# Minibinder variants against an alpha/beta hydrolase

The target was an alpha/beta hydrolase family protein from *Pseudonocardia*.

Target sequence: MAGLIYCSGLGIGWSIHRATYKARQAQRLTAAERTRSDELAARNRTWDEEVEWRTLSWLPDFVDPGRARQWAASDASTPLALNLACNRAFNAETSAWTADDEISRWSAVTCPVWIVHGEGDPRPADGPRTLASILPDAGIHEIADAGHQPWRERPDVVAQILTAVAAHASGPS

Starting binder sequence: MKVKKHPFMPFPYGLQLTKDENGNTVLVLVQDYDSKTKIAYAVLLRLDKDKKLSYEPPYEEVEIID

Predicted complex (target, then binder):
């Protein structure tokens, strides 16, 4: 009840911002990588091909060009793959929500909210900024030199935020 | 680890500040959730007493309760 951290979320109005996200994803891959990603997306994949496809899919999530492939490949090699059927069902359910539906559902959140978003995240900060503007007690941290996993790319900044949130949760209530 | 469901769940970016079994501050970043089994796959960011951030492995299973 003390508070909520909303890290790397889509915010309000994802249907508006999804096209920008897809464009940024494509921009961050080479032509060869885009071609390979499309080939892999279009077929039944072995586990090795699934790891390859996830690596290419997640490569744009990172801003550090020296580390992005290593991080994406490491995540993609996790043997307990994300439940894509559950993810697709969740996305289908939420894709019908209007911005007003989203705002109405967020209206139940009256606790302090710390919104955290990497400036280099291909998912635009516009949705999280809108969320910050409608919540009664929220602030946004847009983290320089971090993408979709700011805890990995700027662990120093994320640790500072978590320290502050933990202190607030334990504080003078 | 058990994590109380936020009323606005099941958004996968739901962020819950909690404590692990040793009392360490943990941020649970839900990446995927199966509402039938109540099992989520989450990144658990741990802040130790020296205020250093860690997580391992990239994903852990957590039980969502409530």
């Amino acid at each position: 009840m003390a508070g909520l951290i909303y890290c790397s979320g889509l915010g309000i109005g994802w249907s508006i911002h999804r096209a920008t996200y897809k464009a940024r994803q494509a921009q961050r891959l080479t032509a060869a990588e885009r071609t390979r990603s499309d080939e892999l997306a279009a077929r039944n994949r072995t586990w090795d091909e699934e790891v390859e496809w996830r690596t290419l899919s997640w490569l744009p999530d990172f801003v550090d060009p020296g580390r992005a492939r290593q991080w994406a490949a490491s995540d993609a090699s996790t043997p307990l793959a994300l439940n894509l059927a559950c993810n697709r069902a969740f996305n289908a359910e939420t894709s019908a929500w209007t911005a007003d539906d989203e705002i109405s559902r967020w209206s139940a959140v009256t606790c302090p909210v710390w919104i955290v978003h990497g400036e280099g995240d291909p998912r635009p900060a516009d949705g999280p900024r809108t969320l910050a503007s409608i919540l009664p007690d929220a602030g946004i941290h847009e983290i320089a030199d971090a993408g979709h996993q700011p805890w990995r790319e700027r662990p120093d900044v994320v640790a500072q935020i978590l320290t502050a949130v933990a202190a607030h949760a334990s504080g003078p209530s | 680890m058990k994590v109380k469901k936020h009323p606005f769940m099941p958004f996968p970016y739901g962020l819950q500040l909690t404590k692990d079994e040793n009392g360490n501050t943990v941020l649970v970043l839900v990446q995927d959730y199966d509402s039938k089994t109540k099992i989520a796959y989450a990144v658990l960011l741990r802040l130790d007493k020296d205020k250093k951030l860690s997580y391992e492995p990239p994903y852990e299973e957590v039980e969502i309760i409530d």

All structures were computed, and every effect on binding is a prediction rather than a measurement.

## The binder's N-terminal loop and strands

With p.Phe8Gln in place, predicted binding rose. In the binder's N-terminal loop, Phe8 had only grazed target Arg105 and Val109. Gln8 rested against target Val109 and Cys111 and hydrogen-bonded to the Thr110 side chain and the backbone of Thr110 and Cys111. Its amide probably suited this target loop by pairing with polar groups that a phenyl ring could not satisfy. Binder His6 also gained a hydrogen bond to the target's Ala2 backbone. This design became the current lead.

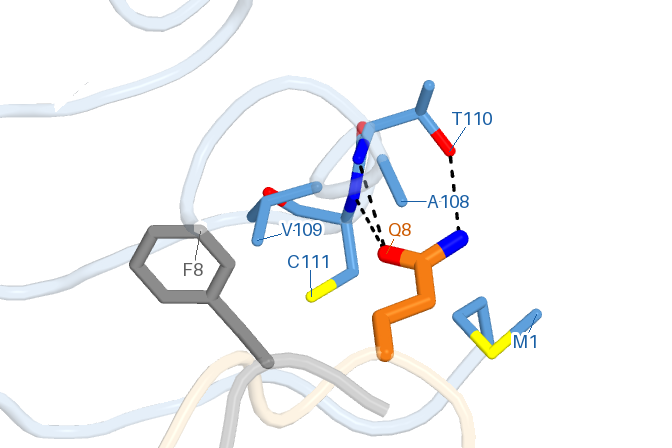
The p.Phe8Gln site, with the old binder overlaid on the new pose, the old side chain gray, the new one orange, and target residues including Val109, Thr110 and Cys111 blue. The close-ups each come from a single predicted structure, whose polar contacts are dashed; some don't hold up in repeat predictions, and the text doesn't count them.

The binder was changed by p.Phe11Arg + p.Tyr41Glu + p.Leu47Glu. What followed for predicted binding was severe impairment. Arg11 kept target Trp97 and reached Phe90 but lost Arg105 and Trp106. On the fourth strand, Glu41 met target Asn83, while Glu47 gave up leucine's contacts with target Ala159, Leu162 and Thr163. Placing charges at hydrophobic contact sites was a likely cause.

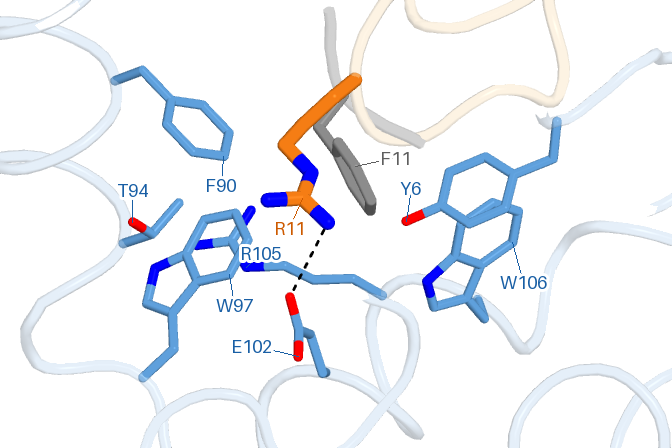
The p.Phe11Arg site beside target Phe90, Trp97, Arg105 and Trp106.

With p.Leu15Ser + p.Asp32Gln in place, modelled binding was stronger than for the current lead. Ser15 gave up most of leucine's contact with target Ile5 and Cys7. On the third strand, Asp32 had skimmed target Asn87 and Phe90, whereas neutral Gln32 lay against Asn83 and hydrogen-bonded to its backbone. Either mutation could have supplied the gain, and both were carried forward.

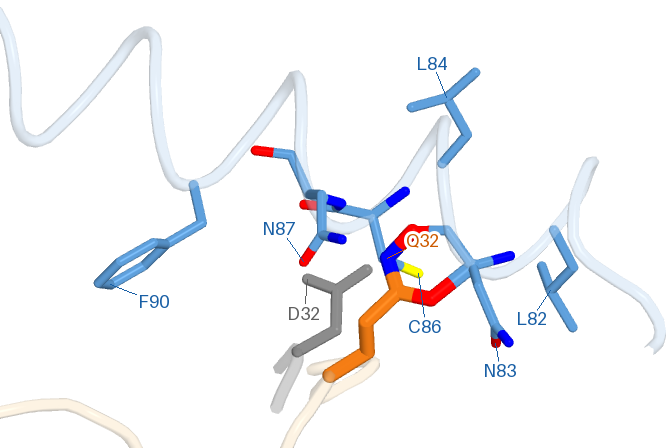
The p.Asp32Gln site with target Asn83, Asn87 and Phe90.

In the p.His6Phe + p.Pro10Arg variant, the predicted interaction was weakened. Phe6 retained target Leu4 but could not reproduce histidine's hydrogen bond to Ala2. Arg10 left the patch that proline had covered, formed by target Arg105, Trp106 and Val109. The binder shifted and its Gln8 lost hydrogen bonds to target Thr110, suggesting that these loop contacts depended on one another.

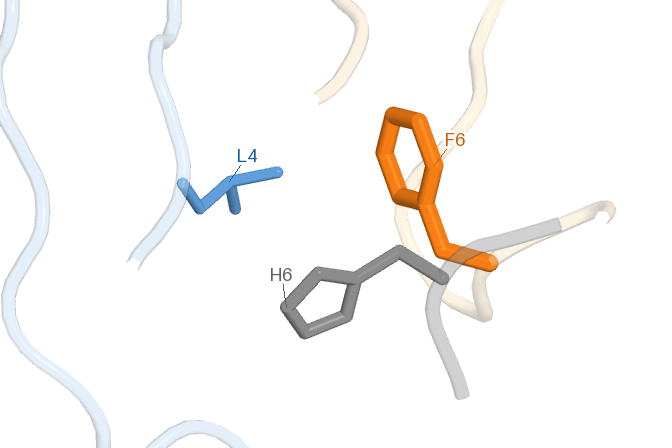
The p.His6Phe site near target Leu4, with the old binder overlaid on the new pose.

With p.Asp34Asn + p.Val43Met + p.Tyr55Pro in place, computed binding rose. Asn34 made no lasting contact, Met43 lay against target Trp151 as valine had, and Pro55 surrendered tyrosine's contacts with target Trp151 and Arg152. Elsewhere, binder Tyr59 gained a hydrogen bond to target Asp75. Flexible methionine may have fitted the indole ring better, or proline may have stiffened its loop, but the contacts did not settle this. The design became the current lead.

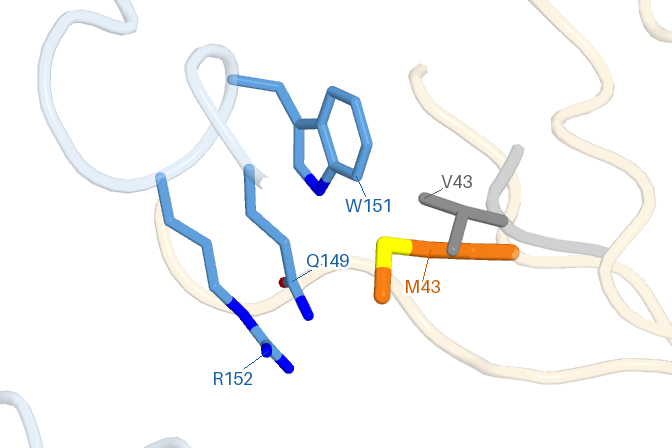
The p.Val43Met site with target Gln149, Trp151 and Arg152.

The binder was changed by p.Gln8Gly + p.Gln32Glu, and predicted binding was impaired. Lacking a side chain, Gly8 lost the hydrogen bonds to target Thr110 and Cys111. Glu32 only brushed target Leu82 and Asn83, whose backbone had bonded to glutamine. New backbone pairing between binder Ser15 and target Ile5 apparently did not compensate.

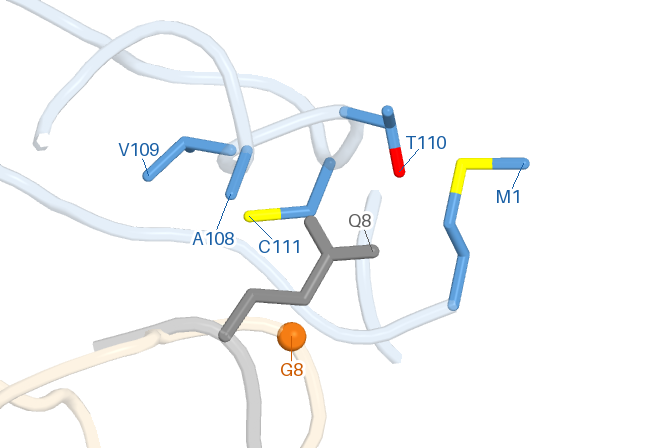
The p.Gln8Gly site with target Val109, Thr110 and Cys111.

With p.Phe11Leu + p.Ser15Thr + p.Leu45Phe in place, modelled binding was far weaker than for the current lead. The smaller Leu11 reached target Trp97 but no longer Arg105 or Trp106. Thr15, like serine, made little contact, and Phe45 met target Trp151 as leucine had. Lost aromatic surface at position 11 and extra bulk at position 45 were both plausible causes.

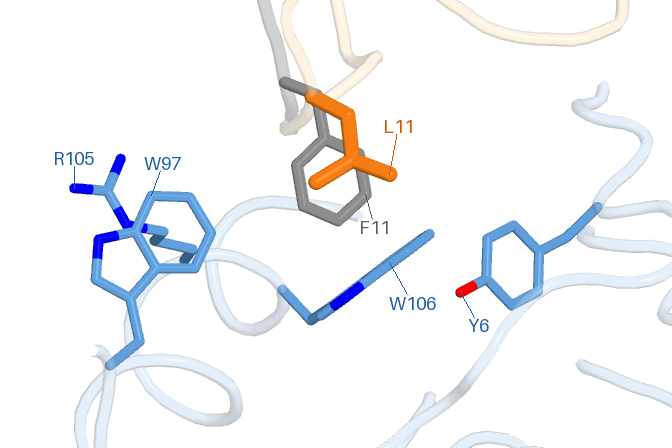
The p.Phe11Leu site among target Trp97, Arg105 and Trp106.

In the p.Ser15Leu + p.Thr25Ser variant, the computed interaction was greatly weakened. Leu15 regained contact with target Ile5 and Cys7, but binder Leu29 lost Cys7. Ser25, lacking threonine's methyl group, scarcely reached target Ala166. Leucine may have displaced neighbouring packing, or the methyl group may have mattered; the pair left this unresolved.

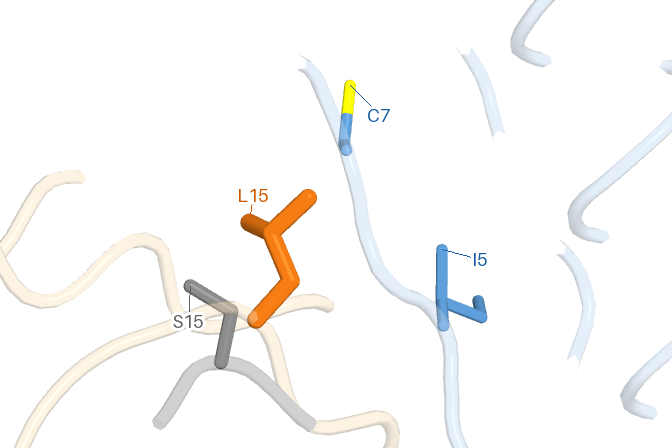
The p.Ser15Leu site against target Ile5 and Cys7.

## Polar contacts near target Thr110 and Asn83

With p.Gln8Ile + p.Tyr33Val in place, predicted binding fell. Ile8 lay against target Arg105, Trp106 and Val109 in a shifted pose, without glutamine's hydrogen bonds. Binder position 33 made only marginal contact before and after. Hydrophobic packing thus seemed a poor substitute for polar pairing at position 8.

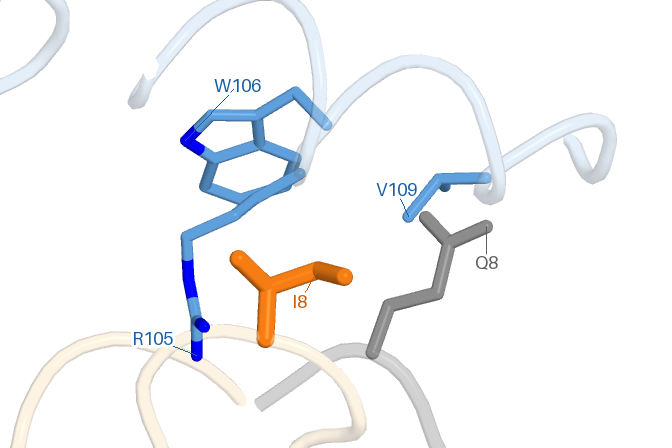
The p.Gln8Ile site near target Arg105, Trp106 and Val109, with the old binder overlaid on the new pose.

The binder was changed by p.Gln32Glu + p.Met43Ile, with no net effect on predicted binding. Glu32 kept a hydrogen bond to the target's Leu82 backbone but lost glutamine's other contacts, while Ile43 preserved hydrophobic contact with target Trp151. This tolerance suggested that Gly8 had been the main liability when paired with Glu32 earlier. The current lead was retained.

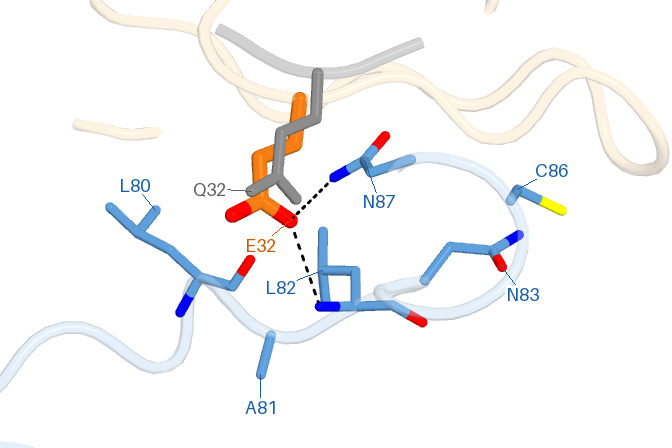
The p.Gln32Glu site with target Leu82, Asn83 and Cys86.

With p.Gln8Val + p.Pro10Trp + p.Tyr41Gln in place, modelled binding was weaker than for the current lead. Val8 touched target Ala108 and Val109 without hydrogen bonding, and bulky Trp10 found no stable contact to replace those of proline. Gln41 exchanged target Thr78 for Leu80. Disruption of the binder's loop again offered the likeliest explanation.

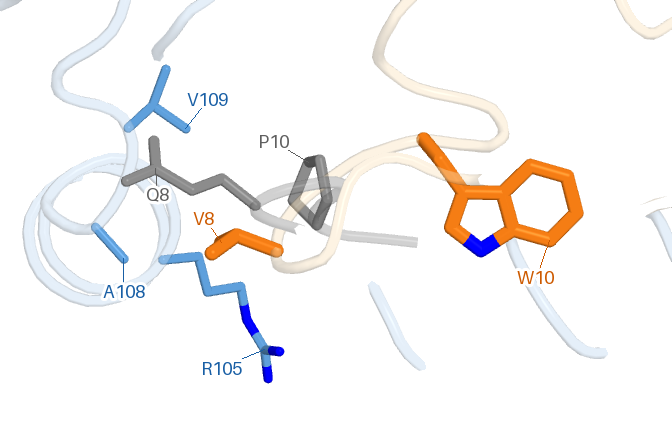
The p.Gln8Val + p.Pro10Trp sites near target Arg105, Ala108 and Val109, with the old binder overlaid on the new pose.

## The hydrophobic face around target Trp151 and Leu162

In the p.Leu17Ala + p.Leu27Gln variant, the predicted interaction was greatly weakened. On the second strand, Ala17 no longer reached target Val165. On the third, Gln27 still lay against target Ile5 and Leu162, but placed an amide among nonpolar side chains. A packing gap and the cost of burying a polar group could each have contributed.

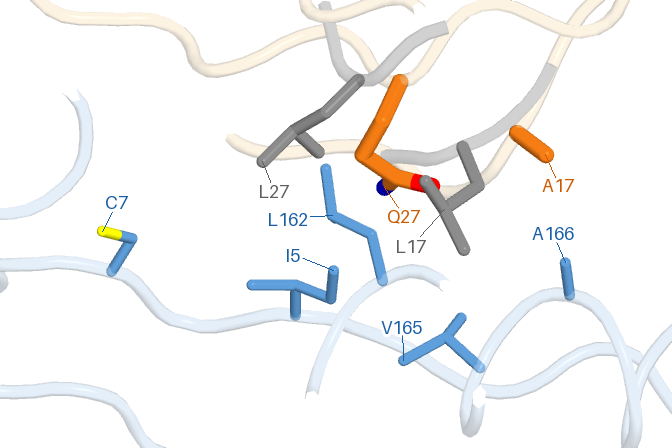
The p.Leu17Ala + p.Leu27Gln sites with target Ile5, Leu162 and Val165.

With p.Leu45Phe in place, computed binding fell sharply. Both side chains contacted target Trp151 from the fourth strand, but binder Leu27 now lost target Ile5. The larger, rigid ring probably disturbed the fit of the surrounding sheet. This mutation alone could therefore have accounted for the earlier loss with p.Phe11Leu + p.Ser15Thr + p.Leu45Phe.

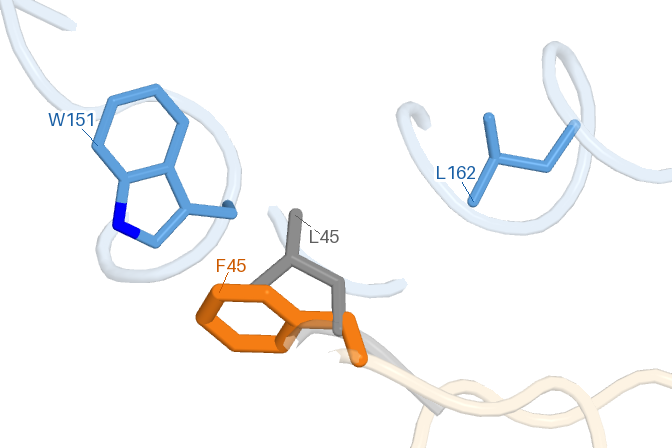
The p.Leu45Phe site with target Trp151 and Leu162.

The binder was changed by p.Gln8Arg + p.Leu45Lys + p.Leu47Phe. Severe impairment of predicted binding followed. The variant could not be placed reliably on the target, so its contacts were unknown. The mutations replaced the hydrogen-bonding glutamine, introduced charge where leucine had met target Trp151, and enlarged the residue that had faced target Ala159 and Leu162.

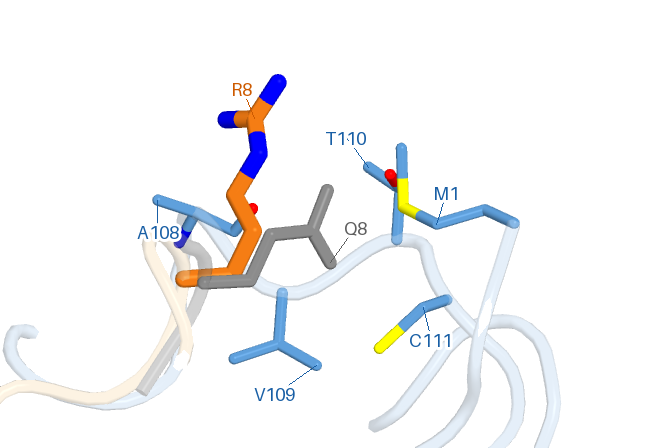
The p.Gln8Arg site near target Val109, Thr110 and Cys111, with the variant overlaid on the earlier design's pose.

With p.Leu47Phe + p.Pro57Ile in place, modelled binding was far weaker than for the current lead. Phe47 kept target Leu162 but lost Ala159, while binder Thr25 and Leu27 parted from target Ala166 and Ile5, respectively. Ile57, like proline, only skirted target Trp151. The ring may have fitted poorly against the target helix, although removing proline could also have loosened the binder's loop.

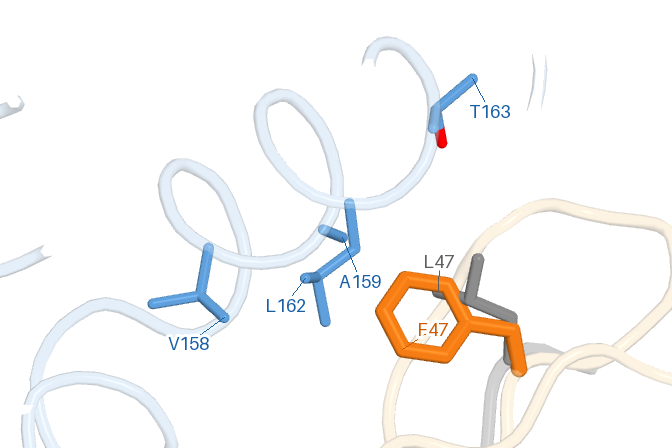
The p.Leu47Phe site with target Val158, Ala159, Leu162 and Thr163.

## Contacts near the target's N-terminus, Asp75 and Cys86

In the p.His6Phe + p.Tyr41Arg + p.Tyr59Glu variant, the computed interaction was greatly weakened. Phe6 lost the hydrogen bond to target Ala2, and Arg41 traded target Thr78 for Leu80. On the fifth strand, Glu59 put a negative charge near target Asp75, probably replacing tyrosine's hydrogen bond with repulsion. The binder also moved, and its Gln8 no longer bonded to target Thr110.

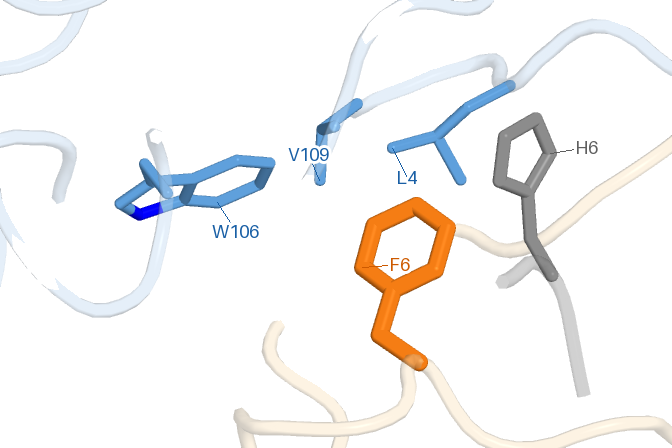
The p.His6Phe site near target Leu4, Trp106 and Val109, with the old binder overlaid on the new pose.

With p.Gln32Asn in place, predicted binding stayed level. The shorter amide kept contact with target Cys86 but lost the hydrogen bonds to the Leu82 and Asn83 backbone. Those bonds apparently added little, perhaps because water could satisfy the same groups. The mutation was not carried forward.

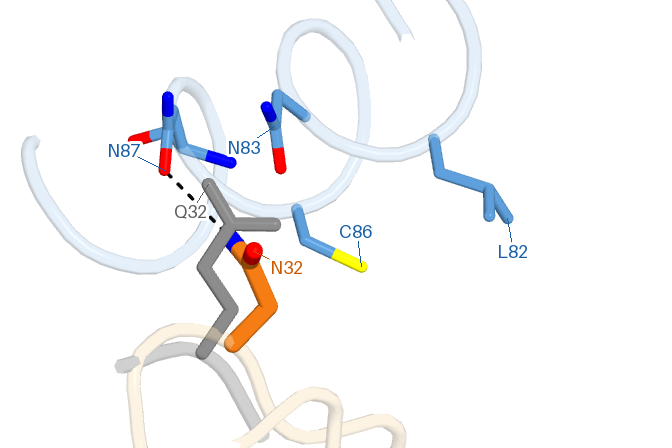
The p.Gln32Asn site with target Leu82, Asn83 and Cys86.

The binder was changed by p.His6Phe + p.Phe11Asn, and the predicted result was impaired binding. Phe6 kept only target Leu4, while small, polar Asn11 left target Trp97, Arg105 and Trp106 for Phe90. Binder Gln8 also lost its bond to the target's Thr110 backbone, again consistent with a loop that engaged as a unit.

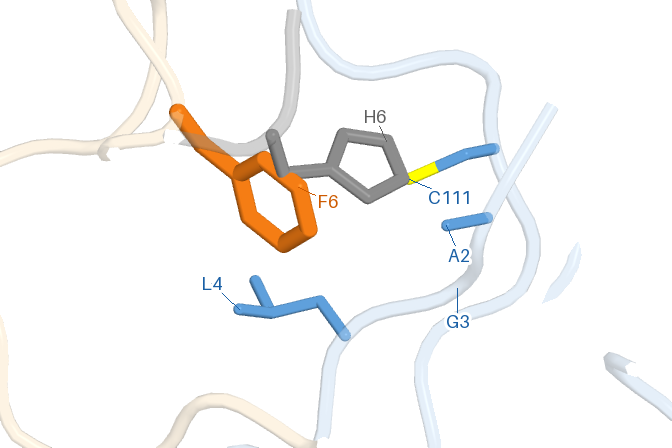
The p.His6Phe site with target Ala2, Leu4 and Cys111.

## The interface as a whole

The best design carried p.Phe8Gln + p.Leu15Ser + p.Asp32Gln + p.Asp34Asn + p.Val43Met + p.Tyr55Pro. Its interface was modelled with confidence, and its predicted binding was far better than that of the starting binder.

Final binder sequence: MKVKKHPQMPFPYGSQLTKDENGNTVLVLVQQYNSKTKIAYAMLLRLDKDKKLSPEPPYEEVEIID

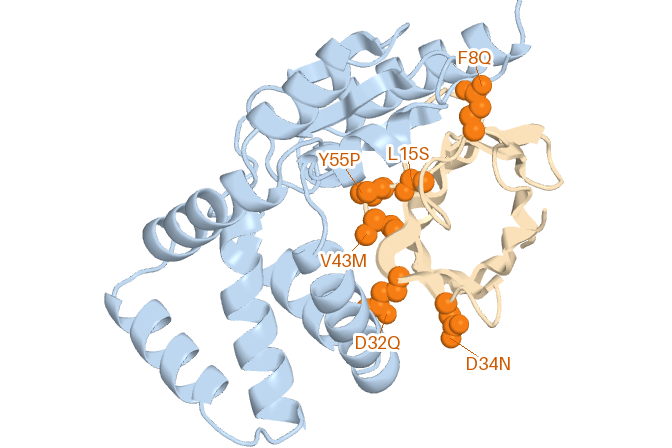
The whole final complex, with the target pale blue, the binder pale orange and the side chains that differ from the start as orange spheres.

The predictions favored a binder loop combining polar pairing with packing. Gln8, bonded to target Thr110 and Cys111, was the only improvement isolated by a single mutation, and every design that replaced it fared worse. Evidence from combined mutations also supported His6 at the target's Ala2 backbone, compact Pro10 against target Arg105, Trp106 and Val109, and aromatic Phe11 against target Trp97, Arg105 and Trp106.

On the binder's sheet, the predictions favored aliphatic side chains of moderate size. The clearest case was Leu45 against target Trp151, where even phenylalanine was costly. Leu17, Leu27 and Leu47 covered the target helix bearing Ala159, Leu162 and Val165, though none was tested alone. Ser15 with Thr25 was preferred to leucine with serine. Position 43 tolerated methionine or isoleucine, and position 32 accepted glutamine, asparagine or, alongside Ile43, glutamate.

The models argued against adding aromatic bulk, charge or polar groups at the sheet's leucines, or shortening them. They also disfavored removing the hydrogen bonds of binder positions 6 and 8 and, less certainly, replacing binder Tyr59 with an acidic residue beside target Asp75.